# A nanobody against a DUF1836 protein, side chain by side chain

The starting design is a nanobody that lays its long CDR3 loop across the helices and loops of a DUF1836 domain-containing protein from a Tissierellia bacterium. CDR2 meets a loop rich in charged residues, while CDR1 reaches the end of a helix near the C-terminus.

Target: MTLENIKQDLATTESVAWEYLPDLDLYLDQVVTYLSREQVQGCPEAELTPSMVNNYVKEGLLPRAKGKKYNREHLVYLRMINALKQVYNVKEIKELLEHFSLDKEPSTIYTSYLATLEKALAQVETVLDEADASDLAMQLAVQSYVYKLVSLRLLEQLTSNDK

Starting nanobody: QVQLQESGGGLVQAGGSLRLSCAASGRRFSLYSMGWFRQAPGKEREFVATISRSGGNTYYTDSVKGRFTISRDNAKNTVYLQMNSLKPDDTAVYYCAATMFFSRSSGDEGYYYYWGQGTQVTVSS

This is the structural model for those sequences.
Amino acid sequence: MTLENIKQDLATTESVAWEYLPDLDLYLDQVVTYLSREQVQGCPEAELTPSMVNNYVKEGLLPRAKGKKYNREHLVYLRMINALKQVYNVKEIKELLEHFSLDKEPSTIYTSYLATLEKALAQVETVLDEADASDLAMQLAVQSYVYKLVSLRLLEQLTSNDK
Amino acid sequence: QVQLQESGGGLVQAGGSLRLSCAASGRRFSLYSMGWFRQAPGKEREFVATISRSGGNTYYTDSVKGRFTISRDNAKNTVYLQMNSLKPDDTAVYYCAATMFFSRSSGDEGYYYYWGQGTQVTVSS
């Protein structure tokens, strides 16, 4: 029952394609409201606040608003930041995005991110069929640790070449 | 942190040419997209050109297309703006800028986090 519910939640998660992101300028409160509705179903809500967005701009993770308004490109970066903050700190997110976004338009960045996310979701679904819930929870926790470790090591190699 | 310094400005007759240079110091120059902006007296600063980290993609404001060429040399930590067929309307202080972001619509100053001090270009009729 619990594993089947998780599997169904993952299967019904819909990611909004670039073409369907709001292509209009939004005030900060509208941005926050919009992104709160676009989260993976069944996962704890990752709160995005106006002050967090302002901090991301200050730290250089997000372009500055034009006339206090945010556009589709801002939504792309914020969606990725909001997911990645569950795993990485601000400095790590900045380094990851700098290399991931190299010489790409925001639409290409977002489409590539969504493809990666969809692949990861599909992979997790296959694991949900194979173990009891308590063992599976530990397995996924350990896998998350190992994936983060390898991801950070790859990032270190990339940044060491910036000399 | 990257620090930027423009050079190559000056006085030139209409129809003439100038090449602006922007020397970057500090780390990570090759990871930044670079841009040129300009500010004429009494006007807001406006976008001129941008170039991707690798140099493979460039964008220009309409008024300079075909006349200006942005380029970069990552080995020398330098970005260039070749300005040909100069017009009096090109008179401005020209600024070099750097960002981690790159987009076809990145003519917005909000994309650029590091700025030089500017170099004056004056085009006489």

Numbering is sequential along each chain and follows no antibody scheme. All structures and binding effects here are computed, and none has been tested in the lab. Each mutant is built on the running best, initially the starting design, and compared with it.

## CDR2 and the neighbors of target E73 and E98

Q: Binder R53 lies against target L102 and D103, hydrogen bonding to D103 and to the backbone of E98. What does R53Q do?

A: Predicted binding is much stronger, and this mutant becomes the running best. Q53 gives up the bond to E98 but stays against target L102 and adds a hydrogen bond to the backbone of D103. Binder S52 also gains a bond to D103. The shorter, neutral amide probably fits this loop's backbone better than arginine does.

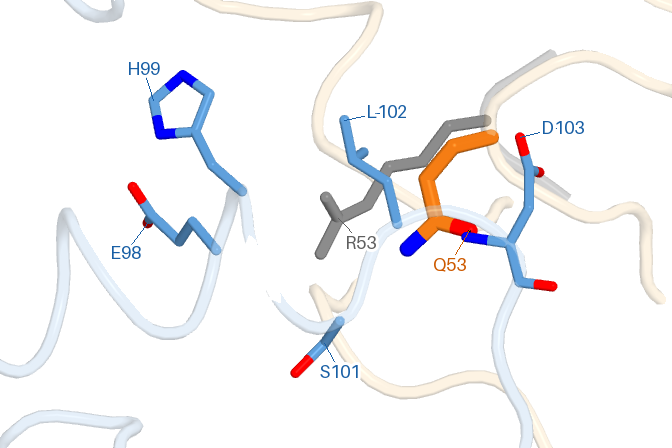
R53Q beside target E98, L102 and D103, with the old side chain in gray, the new one in orange and target residues in blue. Throughout, dashed lines are the polar contacts of just the one model drawn; the text follows the consensus of the predictions, so the two can differ.

Q: Binder Y111 rests on target P63 and hydrogen bonds to E73. How does Y111F fare?

A: The mutation is computed to be unfavorable and is set aside. The ring still meets P63, but phenylalanine has no hydroxyl to offer the E73 carboxylate, which likely accounts for the cost.

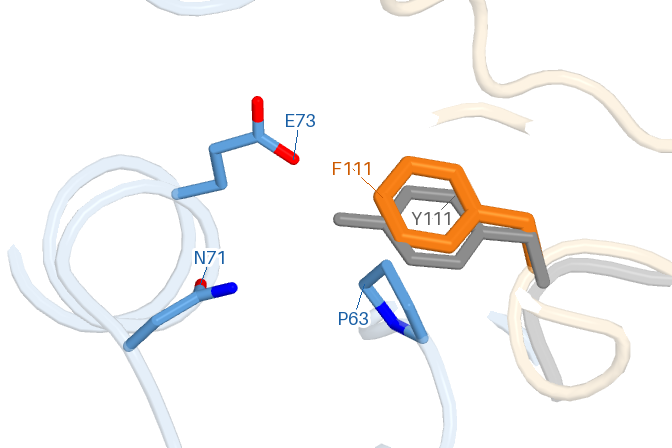
Y111F with target P63, N71 and E73.

Q: Binder Y32, in CDR1, only grazes target E98. What happens with Y32R?

A: Predicted affinity decreases sharply, so Y32 stays. An arginine near a glutamate might suggest a salt bridge, yet the model cannot place this mutant on the target with confidence. So light a contact hardly explains the loss; the tyrosine may help hold the binder's loops in shape.

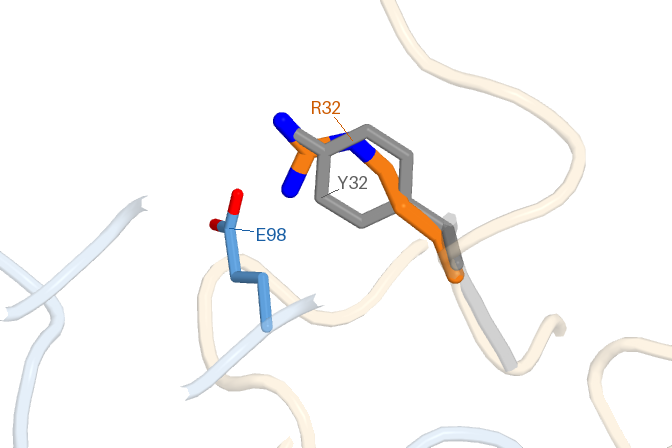
Y32R with target E98.

## The center and flanks of CDR3

Q: Binder F101 sits among target L61, L62, P63 and Y77. What comes of F101W?

A: Predicted affinity increases, giving a new running best. Tryptophan retains P63 and Y77, reaches target L97, S101 and I109, and hydrogen bonds to the backbone of L61. The larger ring seems to fill this mostly hydrophobic pocket while its NH finds a partner. Elsewhere, binder Y32 now hydrogen bonds to target E98.

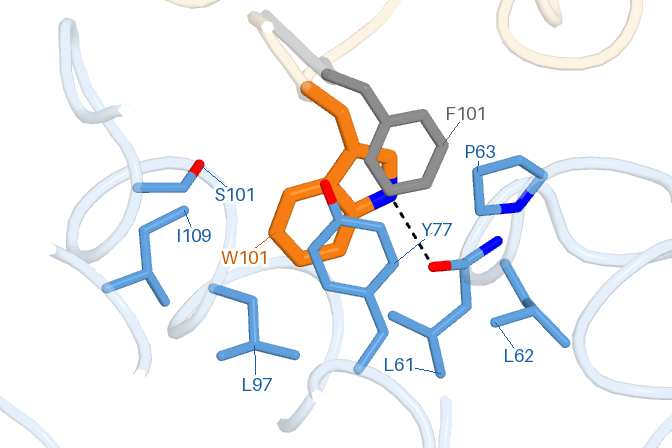
F101W among target L61, P63, Y77, L97 and I109.

Q: With W101 in place, binder Y111 still touches target P63 and bonds to E73. What does Y111F do in this setting?

A: Again predicted binding is weaker, and the mutant is dropped. P63 remains in contact while the bond to E73 disappears. The same result on both backgrounds suggests that the hydroxyl makes a useful contribution.

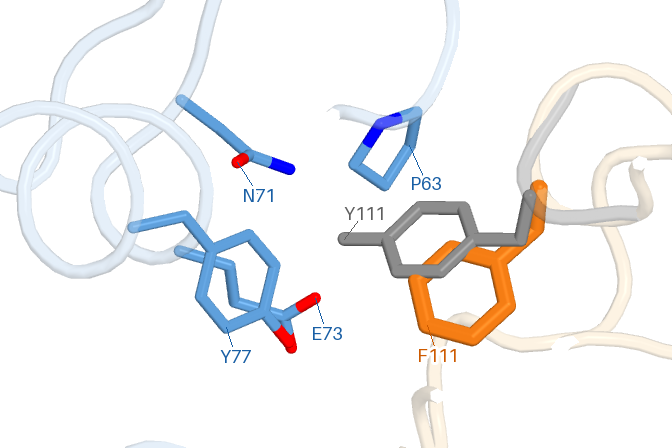
Y111F near target P63, E73 and Y77.

Q: Binder S105 also hydrogen bonds to target E73. What is the effect of S105R?

A: Predicted affinity is essentially unchanged, and the running best keeps its serine. The arginine lies along target N71 and E73 without forming a salt bridge, so the added surface contact may simply offset the lost hydrogen bond.

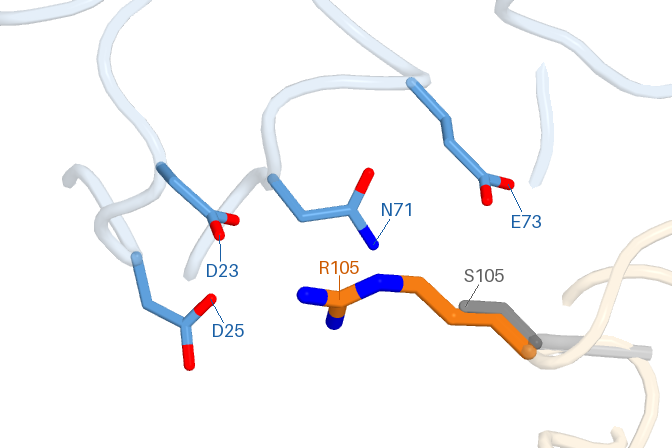
S105R with target D23, D25, N71 and E73.

Q: Binder R104 only brushes target E105. How about R104S?

A: Predicted binding stays about level, so the mutation is not adopted here. Serine makes similarly faint contact with E105, suggesting that the arginine's charge was adding little.

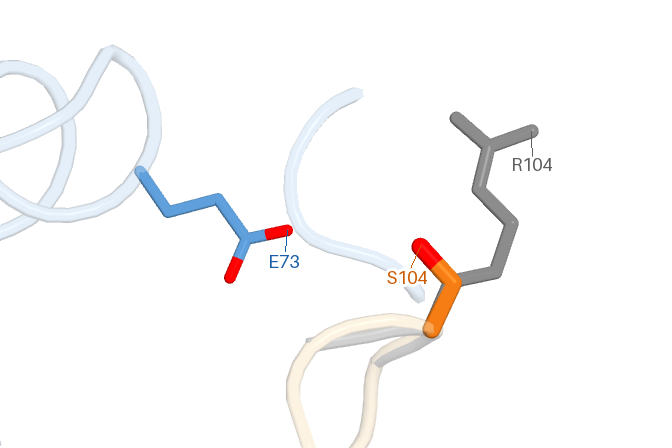
R104S with target E73.

Q: Binder R104 skims target E105, Y111 meets P63 and E73, and Y113 lies against E59 and G60 while bonding to the backbone of K58. What if R104S, Y111F and Y113H are combined?

A: The combination is computed to be favorable, and all three mutations enter the running best. S104 now hydrogen bonds to target E105 through both backbone and side chain. H113 preserves the bond to K58 and nestles against K58 and G60, while F111 keeps only P63. Binder W101 also reaches target M80.

No single mutation can take the credit. Alone, R104S is neutral and Y111F unfavorable, and Y113H is not tried separately. The new arrangement may make up for the missing hydroxyl.

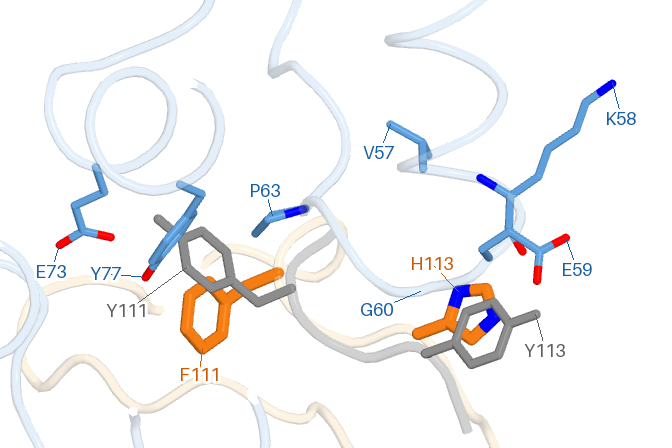
Y113H and Y111F with target K58, E59, G60, P63 and E73.

Q: Binder W101 now contacts target P63, Y77, M80, L97, S101 and I109, and bonds to the L61 backbone. Where does W101H lead?

A: Predicted binding is far weaker, and tryptophan stays. Histidine hydrogen bonds to target Y77 and the backbone of G60, but no longer reaches M80, L97, S101 or I109. Together with the phenylalanine result, this suggests that hydrophobic bulk matters more here than extra polar bonds.

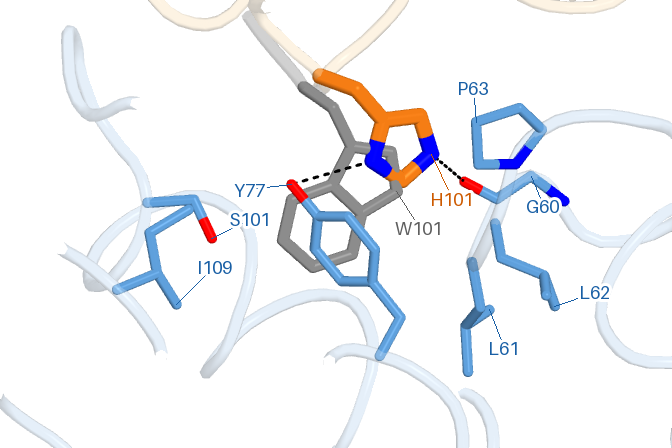
W101H among target G60, L62, P63, Y77 and I109.

Q: Binder S104 bonds to target E105, G110 pairs backbone to backbone with R64, and H113 engages K58 and G60. What do S104N, G110W and H113T do together?

A: Predicted affinity decreases, and none is kept. W110 maintains the backbone pairing and adds contact with target P63, K66 and H74. However, N104 retains only its backbone bond to E105, and T113 loses the bond to K58, just skimming G60 and R64. Those losses may outweigh the new surface, though the individual effects cannot be separated.

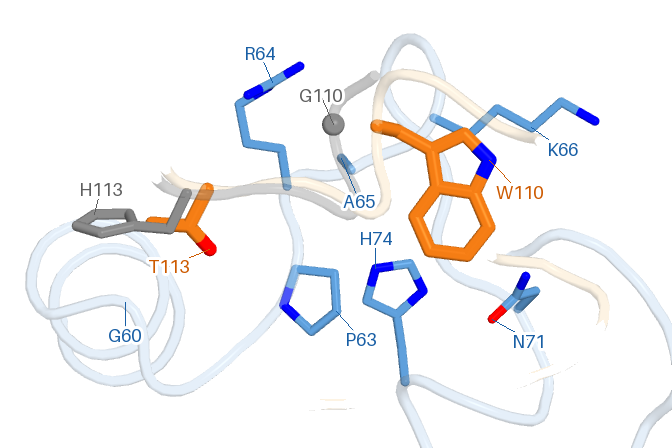
G110W and H113T with target G60, P63, R64, K66 and H74.

## CDR1 and the side facing target E105

Q: Binder R27 has no consistent target contact, Y59 hardly reaches target E105, and F102 leans against that same glutamate. What follows from R27W, Y59F and F102G?

A: This set is computed to be strongly unfavorable and is discarded. Neither W27 nor F59 holds a contact with the target. G102 gains a backbone hydrogen bond to target Y77 but leaves E105, and binder S52 loses its bond to D103. Removing the ring and loosening CDR3 with a glycine is a plausible cause, although the other mutations could contribute.

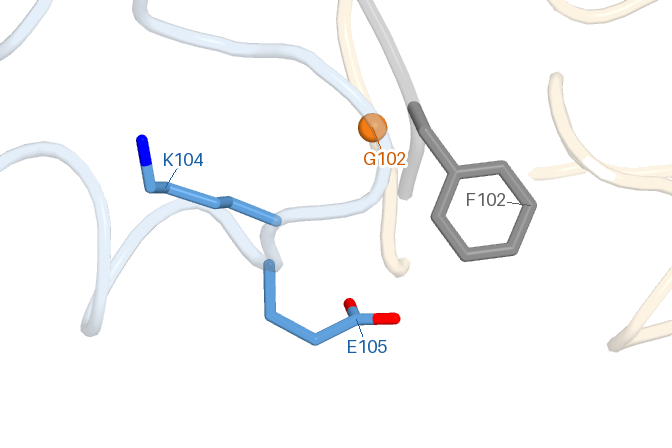
F102G with target K104 and E105.

Q: In the running best, binder Y32 hydrogen bonds to target E98. What does Y32A do?

A: Predicted affinity falls steeply, and Y32 is retained. As with arginine, the model finds no reliable way to seat the binder. Since both a long, charged replacement and a small one do poorly, the tyrosine probably has a structural role beyond its hydrogen bond.

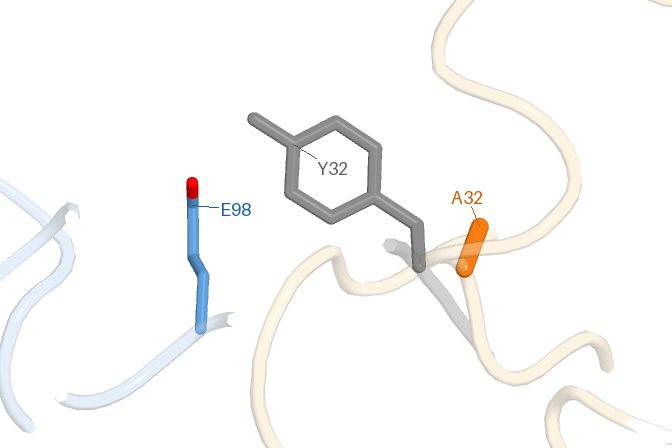
Y32A with target E98.

Q: Binder S103 hydrogen bonds to target E73 and touches P106. How does S103P turn out?

A: Predicted binding is weaker, so serine remains. Proline makes no lasting target contact, and the neighbors shift: binder W101 loses target M80, and binder M100 loses its backbone bond to target S101. Proline lacks the hydroxyl and restricts the backbone, so it likely disturbs this whole stretch of CDR3.

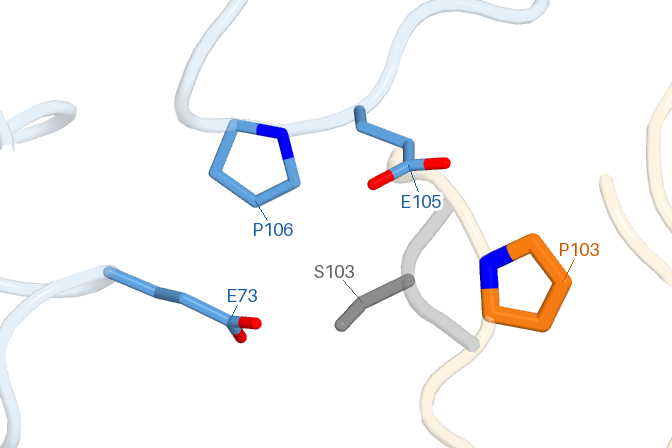
S103P with target E73, E105 and P106.

Q: Binder F102 rests against target E105. What is the result of F102L alone?

A: The mutation is computed to be highly unfavorable and is not carried forward. Leucine moves toward target D103 and K104. Meanwhile, binder S52 loses its bond to target D103, W101 loses target M80, and binder S103 loses target P106. The aromatic ring may brace the surrounding loops, which would also fit the mutant containing F102G.

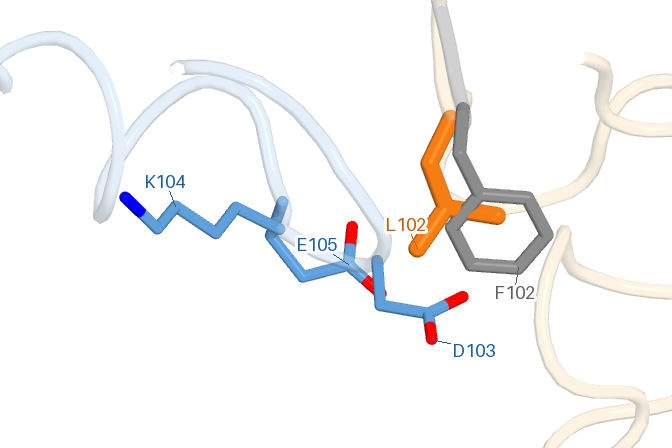
F102L with target D103, K104 and E105.

Q: Binder S30 makes only glancing contact with target L102. What about S30T?

A: Predicted affinity hardly moves, and the running best stands. Threonine touches L102 just as lightly, so its extra methyl group apparently finds little to engage.

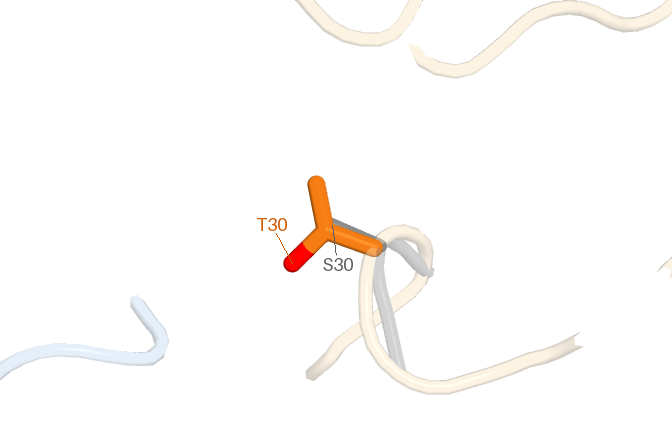
S30T, with no target residue close enough to be drawn.

## The whole interface

The best design overall carries R53Q, F101W, R104S, Y111F and Y113H. Its predicted binding is much stronger than that of the starting design, and its interface is modeled with confidence.

Final nanobody: QVQLQESGGGLVQAGGSLRLSCAASGRRFSLYSMGWFRQAPGKEREFVATISQSGGNTYYTDSVKGRFTISRDNAKNTVYLQMNSLKPDDTAVYYCAATMWFSSSSGDEGFYHYWGQGTQVTVSS

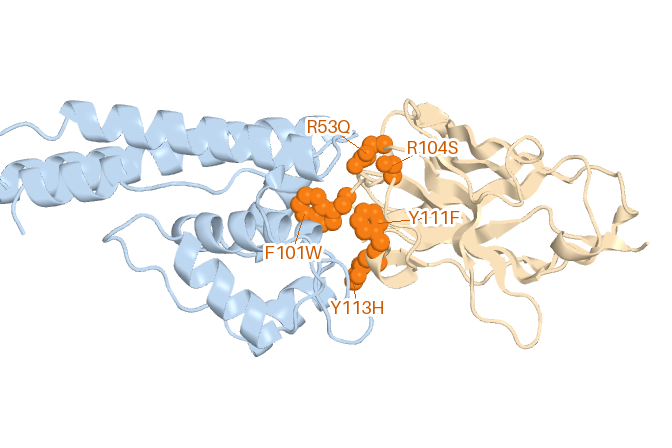
The final complex, with the target in pale blue, the binder in pale orange and side chains that differ from the start as orange spheres.

What does this target want from a binder? The predictions favor a large aromatic, tryptophan among those tried, at binder position 101, filling the pocket lined by target P63, Y77, M80, L97 and I109. They also favor keeping binder Y32 and F102, whose rings seem to matter more than their modest contacts suggest.

Around that center, the models favor compact polar side chains: binder S52, Q53 and S54 against target D103, and binder S103 against target E73. Binder S104 and H113 bond to target E105 and K58, but are favored only as part of a combination with F111. Binder positions 30 and 105 tolerate the substitutions tried.

The predictions argue against histidine at binder position 101, proline at 103, replacing the rings at 32 or 102, and removing the Y111 hydroxyl on its own. Although this surface is rich in acidic residues, arginine brings no predicted advantage at binder positions 32, 53, 104 or 105.